# Nanobody variants against a PAS domain S-box protein from Zooshikella ganghwensis

Target: MINLPKGTKLKLGIDQLDFLIEQLSDPVVAVDRQLIIVSYNKAAEACFQYTKDEVIGKHLNMLMPDNFHTNHNQLAEKYMKDNEPPRSMNNRKTLIYAKRKDGYEFLIKVAISNWHMSGQQYALAIINSFESIAKK

Starting nanobody, numbered sequentially along the chain: QVQLQESGGGLVQPGGSLRLSCTASESTDSIQIIGWYRQISGKERELVARILIDFGMMDYSDSVKGRFTITRDNTKNTVYLQMNSLKRGDTAVYYCNAIIDRNDEVISIWGQGTQVTVSS

Predicted starting complex, target first:
């Protein structure tokens, strides 16, 4: 049972999303329809080496190599525009390179879903990273 | 099991050209990224060029842009590296690499490498 102080206003949508993703142990990034980062949990900080304060309000492109921006943006925009159902990490179209703050590139796989809260649409990505290379 | 076979390496003069080939041993939809890395003696292996197959995107290192071209023949499971305007600094062992994704199993497969030597 949750007691709310009198006069408390819940910010439906982003505050609720932010609370939920902080409970997850996997890296999670959420963006709006303009691909602006609106939620980013502690596991994502460890994964990408950016603090939450560094990325909130910035474009998703900062987390990936420059040459992938246009094609990835088009794919992400289409996913949200078509309001597609959740995609698991087994979807081959979600295997792509990401980039840490230090410039290191690594492979990620994402499970993505569309979320609608308070008349706003978000895409939420749960991330699995693959930094090691199989030895010969 | 996917195996990669490189060919096309050799000795070439500065300004010359070579074409490397890399053929996957079996046809598979699971290859997502394929390309070329090189190891210059005394240095770590570095990206040369790669194709993100589902995106149809090519990614080149700055040192080879404008001189090297990566292409793929979908019907032959083969990727090519056309290397033009070769420089002595391009001397290296060139490795084919494939990133394979099968049912949550993401692995990196390497060829044995082919020597490219640029000398007068």
């Amino acid at each position: 049972m949750i007691n709310l102080p009198k006069g408390t206003k819940l910010k439906l949508g982003i505050d609720q999303l932010d609370f939920l993703i902080e409970q997850l142990s996997d890296p999670v990034v959420a963006v709006d329809r303009q691909l602006i980062i609106v939620s980013y949990n502690k596991a994502a900080e460890a994964c990408f080496q950016y603090t939450k304060d560094e990325v909130i309000g910035k474009h998703l492109n900062m987390l990936m190599p420059d040459n992938f921006h246009t094609n990835h943006n088009q794919l992400a925009e289409k996913y949200m525009k078509d309001n597609e159902p959740p995609r698991s990490m087994n979807n081959r179209k979600t295997l792509i390179y990401a980039k840490r703050k230090d410039g290191y590139e690594f492979l990620i796989k994402v499970a993505i879903s569309n979320w609608h809260m308070s008349g706003q649409q978000y895409a939420l990505a749960i991330i699995n990273s693959f930094e090691s290379i199989a030895k010969k | 099991q996917v195996q990669l076979q490189e060919s096309g390496g050799g000795l070439v003069q500065p300004g010359g050209s070579l074409r490397l080939s890399c053929t996957a041993s079996e046809s598979t939809d699971s290859i997502q990224i394929i390309g070329w890395y090189r190891q210059i003696s005394g240095k770590e292996r570095e990206l040369v060029a790669r194709i993100l197959i589902d995106f149809g995107m090519m990614d080149y290192s700055d040192s080879v842009k404008g001189r090297f071209t990566i292409t793929r023949d979908n019907t032959k499971n083969t990727v090519y590296l056309q290397m033009n305007s070769l420089k002595r600094g391009d001397t290296a062992v060139y490795y084919c690499n494939a990133i394979i994704d099968r049912n949550d199993e993401v692995i990196s497969i390497w060829g044995q490498g082919t020597q490219v030597t640029v000398s007068s």

All structures and outcomes here are computational predictions for the binding interface, not measurements.

## F55I/D101E

The F55I/D101E variant ranks worse than the starting design, which remains the current lead. In the lead, CDR2 Phe55 rests against target Leu75 and Ile96, and CDR3 Asp101 forms a salt bridge with target Lys109. Isoleucine branches close to the backbone and glutamate extends the charge, so either could disturb the fit, but the variant has no reliable binding geometry to examine.

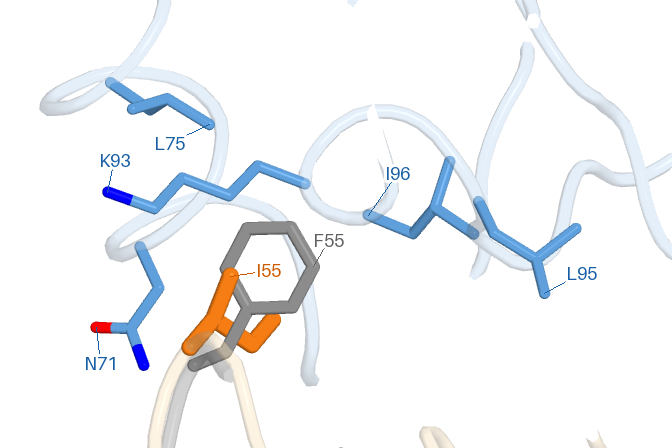
F55I overlaid on the lead's pose near target Leu75 and Ile96, with the old side chain gray, the new one orange and target residues blue. Throughout, dashed lines are the polar contacts of just the one model drawn; the description keeps to bonds found in a majority of the models.

## Q32W/S108M

Q32W/S108M is predicted to be severely damaging. CDR1 Gln32 lies against target Arg92 and Leu95, while CDR3 Ser108 only grazes target Ile133 and Ala134. Both replacements add bulk and may crowd these sites, although the modelled complex is too uncertain to show this.

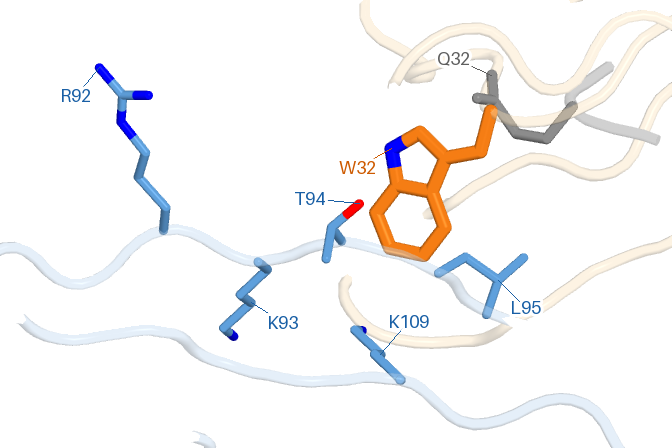
Q32W beside target Arg92, Lys93 and Leu95.

## Q32E/M57L

With Q32E/M57L, the nanobody ranks far worse than the lead. Glutamate might seem suited to target Arg92, but it also brings a charge beside target Leu95. In CDR2, Met57 contacts the target's helical residues Phe68 and Asn71, which the shorter, branched leucine may fit less well. No dependable pose emerges.

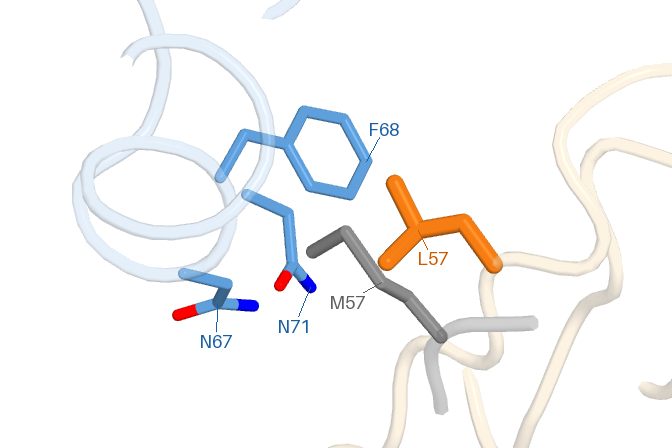
M57L near target Asn67, Phe68 and Asn71.

## D101E/N103G

The D101E/N103G pair underperforms markedly in silico and cannot be placed reliably on the target. Binder Asn103 has no persistent target contact, though glycine could loosen CDR3. This is the second setback involving D101E, suggesting that the salt bridge to target Lys109 depends on side-chain length as well as charge.

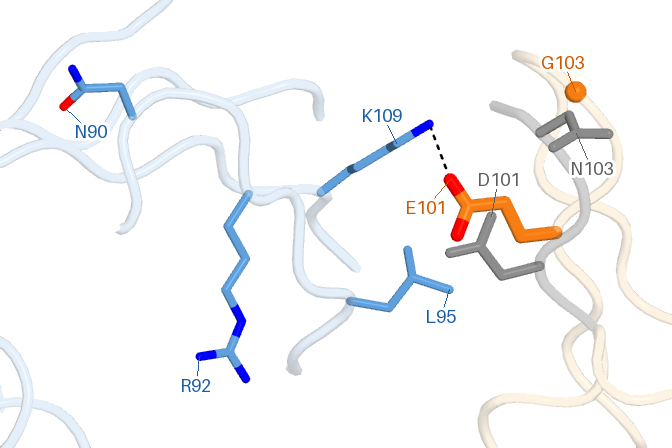
D101E/N103G with target Asn90, Arg92 and Lys109.

## D54E/M57L

D54E/M57L is predicted to bind much more weakly, in an uncertain orientation. CDR2 Asp54 sits against target Lys93, and glutamate retains a complementary charge at greater length. M57L again gives up the methionine next to target Phe68 and Asn71, making it a plausible but unproven cause.

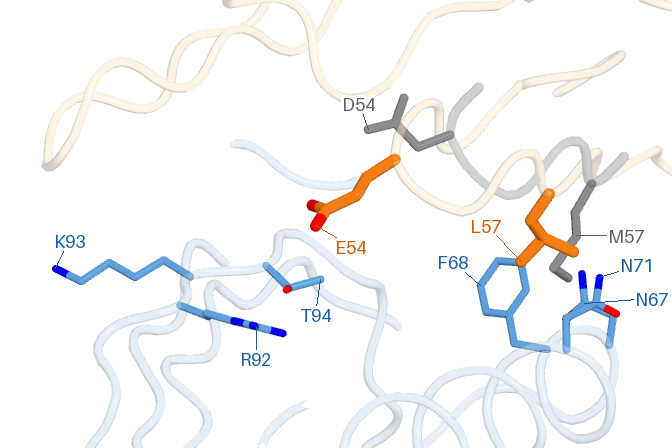
D54E/M57L with target Phe68, Asn71 and Lys93.

## R50W/F55M

Combining R50W and F55M gives a far worse ranking and no trustworthy pose. CDR2 Arg50 both lies against and hydrogen-bonds to target Tyr97, and forms a salt bridge with target Glu105. Tryptophan cannot supply that charge, while methionine at binder position 55 removes the ring facing target Leu75 and Ile96.

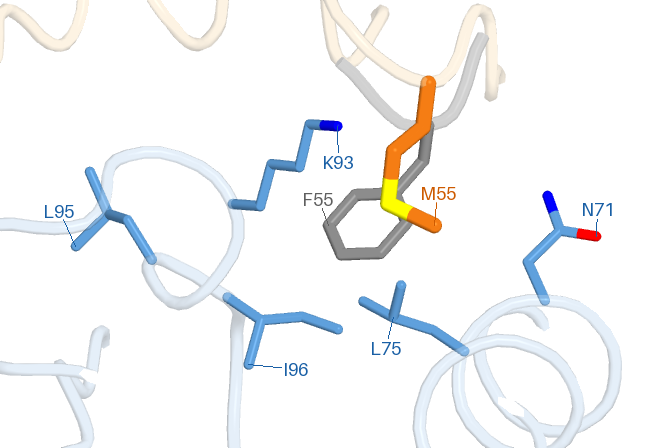
F55M overlaid on the lead's pose near target Leu75 and Ile96.

## D29A/D104E

D29A/D104E is predicted to be tolerated, ranking about level with the lead, which is retained. CDR1 Asp29 hydrogen-bonds to target Arg92 through the backbone, and alanine preserves that bond. CDR3 Asp104 only brushes target Asn90 and Lys109, so little appears to be lost when Glu104 makes no lasting contact.

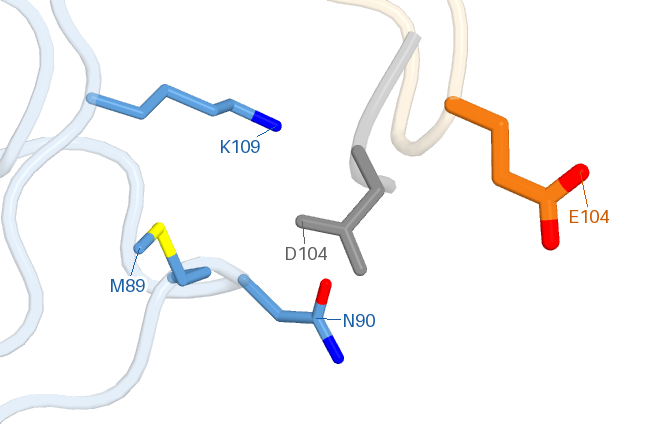
D104E near target Met89, Asn90 and Lys109.

## D101N/D104E

The D101N/D104E variant ranks far worse, and its binding mode is unresolved. Asparagine resembles binder Asp101 in shape but lacks the charge that pairs with target Lys109. Since D104E was tolerated alongside D29A, loss of this salt bridge is the likelier explanation.

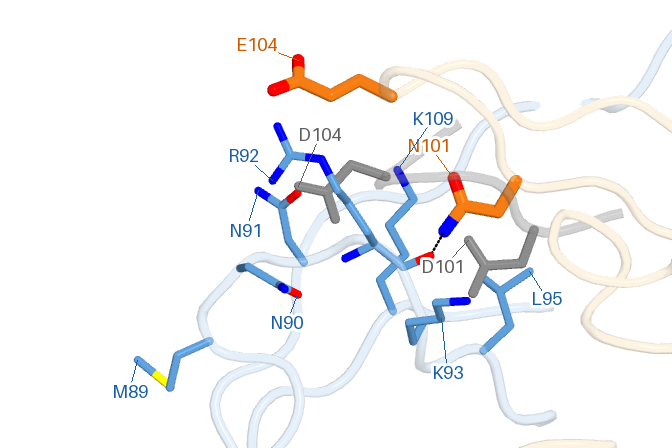
D101N/D104E with target Asn90, Arg92 and Lys109.

## I33F/V106F

For I33F/V106F, the prediction is much weaker binding. CDR1 Ile33 contacts target Tyr97, and CDR3 Val106 contacts target Phe130. Aromatic partners can favor phenylalanine, but these sites may lack room for another ring. Without a credible pose, crowding remains conjecture.

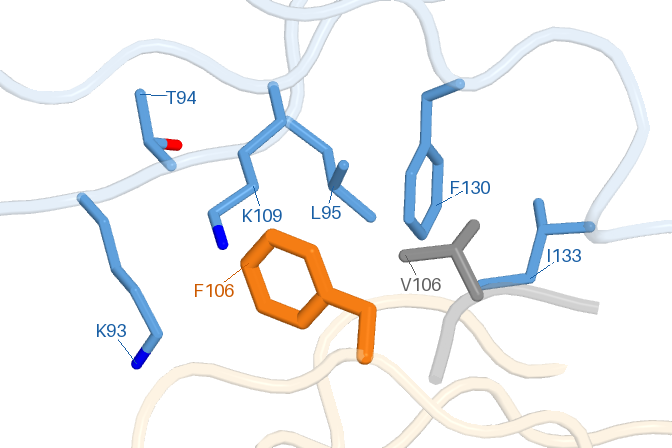
V106F near target Leu95, Phe130 and Ile133.

## M57R/D101Y

M57R/D101Y underperforms the lead by a wide margin in silico, with no well-defined complex. Arginine introduces charge where binder Met57 meets target Phe68, and tyrosine removes the charge through which binder Asp101 engages target Lys109. Either could account for the decline.

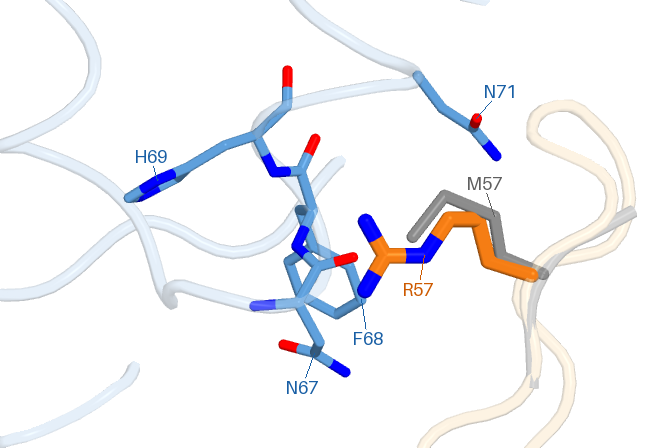
M57R overlaid on the lead's pose near target Phe68 and Asn71.

## D54R/M57L

The replacements D54R/M57L are predicted to be highly damaging, and the nanobody's placement is again unclear. Arginine at binder position 54 could repel target Lys93. However, M57L has now fared badly with three different partners, which points increasingly to a poor fit of leucine by target Phe68 and Asn71.

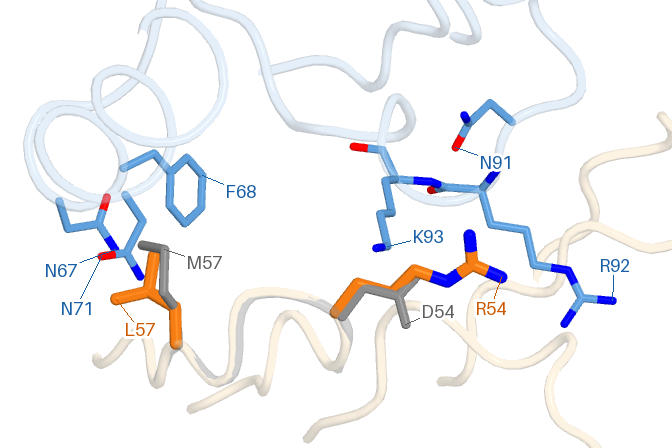
D54R/M57L overlaid on the lead's pose near target Phe68, Asn71 and Lys93.

## M57W/I107A

M57W/I107A is predicted to bind more tightly and becomes the current lead. Binder Trp57 keeps methionine's contacts with target Phe68 and Asn71 and extends to His72, Leu75 and Ile96. Binder Arg50 also gains contact with target Phe68. In CDR3, Ile107 had no stable target contact, and Ala107 only skims target Ile133. The broad indole ring covering this partly hydrophobic patch probably explains the gain, although neither replacement is tested alone.

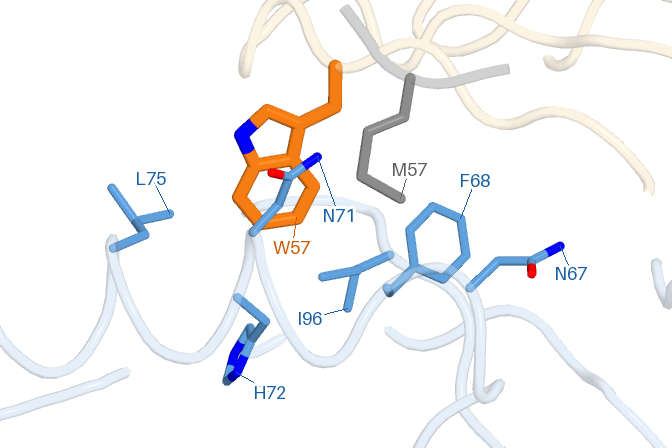
M57W with target Phe68, Asn71, His72, Leu75 and Ile96.

## W57L/S108N

Against the new lead, W57L/S108N ranks far worse and yields no reliable pose. Leucine is unlikely to span the target surface that binder Trp57 covers, from Phe68 to Leu75 and Ile96, consistent with the earlier Leu57 variants. Asparagine at binder position 108, where serine just reaches target Ile133, may also contribute.

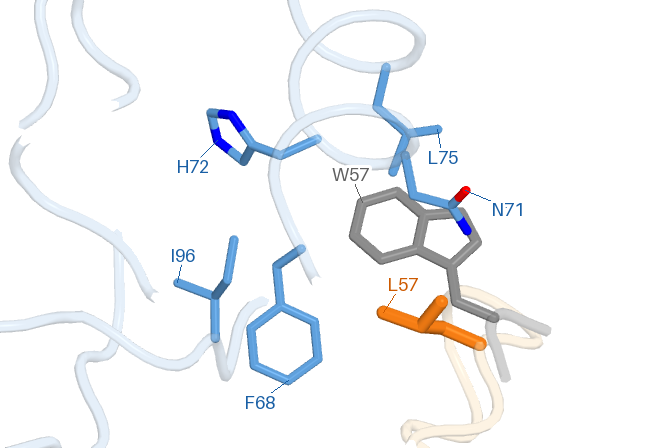
W57L with target Phe68, His72, Leu75 and Ile96.

## F55L/S108A

F55L/S108A outperforms the lead in silico and replaces it, carrying Trp57 and Ala107 forward. Binder Phe55 contacted target Leu75 and Ile96, whereas Leu55 lies against target Thr94, to which binder Asp54 now hydrogen-bonds. Binder Ala108 loses serine's marginal contact with target Ile133. Elsewhere in CDR3, Asp104 gains contact with target Phe130 and Val106 leaves target Ile133.

Both loops appear to settle differently, so the gain cannot be assigned to one replacement. Size alone does not explain it, since the similarly sized isoleucine and methionine at position 55 appeared in poorer variants, albeit with other partners.

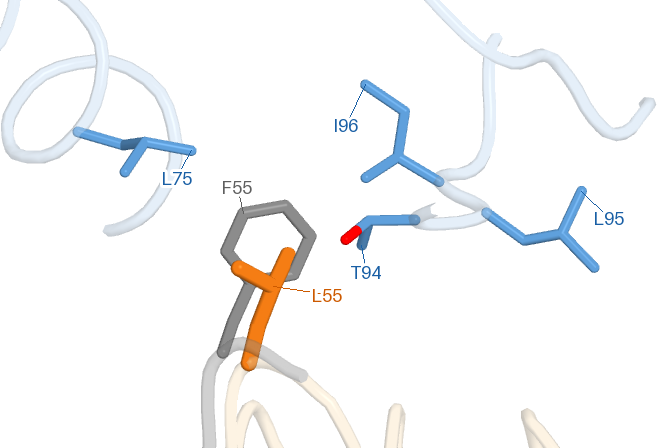
F55L with target Leu75, Thr94 and Ile96.

## L55S/V106I

L55S/V106I is predicted to bind far more weakly than the current lead. Binder Ser55 gives up leucine's contact with target Thr94 and only grazes target Leu75. Binder Ile106 keeps valine's contact with target Phe130 but trades Leu95 for Ile133. Binder Arg50 loses both its contact with target Phe68 and its salt bridge to Glu105, and binder Trp57 leaves target His72. These wider losses suggest that the small, polar serine or the larger isoleucine unsettles the whole interface.

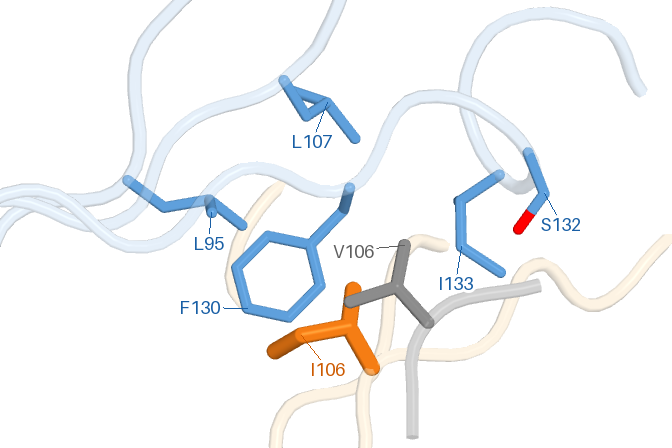
V106I with target Leu95, Phe130 and Ile133.

## W57T/M58I

The W57T/M58I variant ranks worse and is not adopted. Of tryptophan's target partners Phe68, Asn71, His72 and Leu75, binder Thr57 keeps only Asn71. Binder Met58 lightly touched target Phe68, while Ile58 makes a backbone hydrogen bond to target Asn71.

Binder Leu55 gains contact with target Phe68 and Leu75, as does binder Ile33 with target Leu95. However, binder Arg50 loses target Phe68 and its hydrogen bond to target Tyr97, and binder Leu52 also leaves Tyr97. The rearrangement apparently compensates only partly for the missing ring.

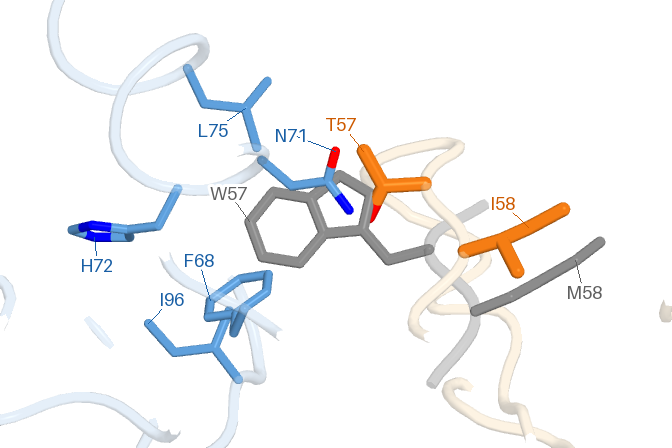
W57T/M58I with target Phe68, Asn71, His72 and Leu75.

## D104Y/V106Y

D104Y/V106Y underperforms in silico, leaving the lead unchanged. In this lead, binder Asp104 forms a salt bridge with target Lys109 and contacts Phe130, whereas Tyr104 only brushes the lysine. Binder Tyr106 retains valine's contacts with target Leu95 and Phe130 and adds Lys109, but binder Asp101 loses its own salt bridge to that residue. Aromatic contact seems a poor substitute for charge pairing here.

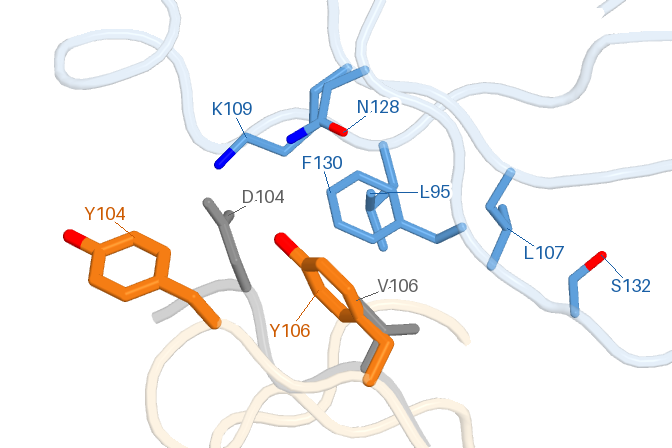
D104Y/V106Y with target Leu95, Lys109 and Phe130.

## R50L/W57N

R50L/W57N is predicted to be strongly damaging, with no dependable binding geometry. Leucine cannot reproduce binder Arg50's hydrogen bond to target Tyr97 or its salt bridge to Glu105. The small, polar asparagine offers little of binder Trp57's coverage of target Phe68, His72 and Leu75. Both losses probably matter, but their shares are unknown.

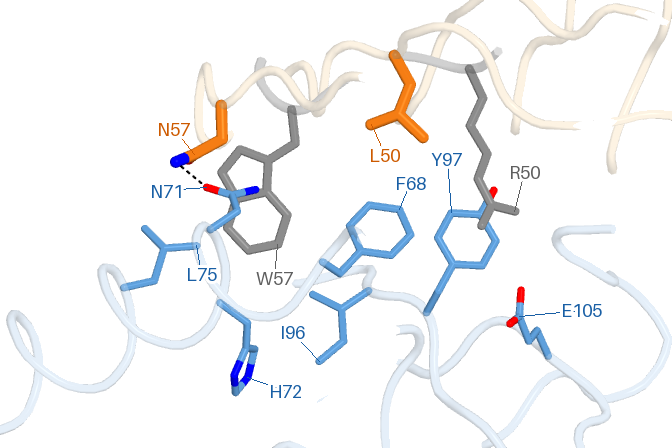
R50L/W57N with target Phe68, His72, Tyr97 and Glu105.

## Final design

The best design overall carries F55L/M57W/I107A/S108A. It ranks far better than the starting nanobody, and its interface is predicted with moderate confidence.

Final sequence: QVQLQESGGGLVQPGGSLRLSCTASESTDSIQIIGWYRQISGKERELVARILIDLGWMDYSDSVKGRFTITRDNTKNTVYLQMNSLKRGDTAVYYCNAIIDRNDEVAAIWGQGTQVTVSS

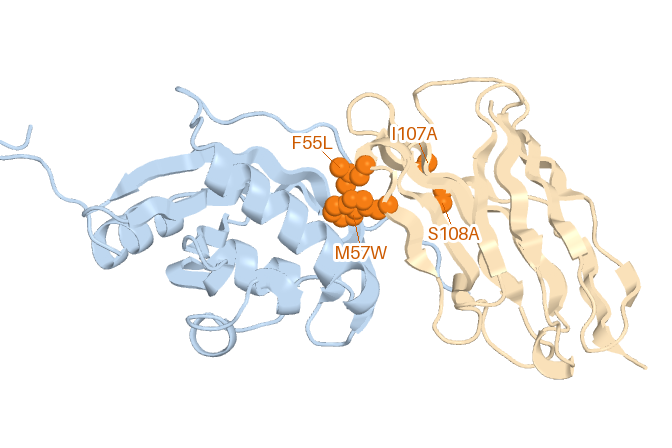
The final complex, with the target pale blue, the binder pale orange and side chains that differ from the start as orange spheres.

## What the predictions favor

The predictions favor a broad aromatic side chain, tryptophan, at binder position 57, covering target Phe68, Asn71, His72 and Leu75. They also favor keeping binder Arg50 against target Tyr97 and Glu105, and binder Asp101 paired with target Lys109, which Asp104 also engages in the final design. Binder Leu55 and Asp54 meet target Thr94, while compact aliphatic residues suit binder positions 33 and 106, facing target Tyr97 and Phe130 respectively. Binder Leu52 against target Phe68, Ile96 and Tyr97, and binder Asp59 hydrogen-bonded to target Asn67, support the modelled interface but were never varied. Alanines at binder positions 107 and 108 accompanied gains while making little contact.

The predictions disfavor leucine, arginine or small polar residues at binder position 57, replacing Arg50, and lengthening or neutralizing Asp101. Variants with serine at position 55, tryptophan or glutamate at 32, or larger side chains at 33, 106 or 108 also ranked lower. Because every variant combines two replacements, these individual preferences remain inferences.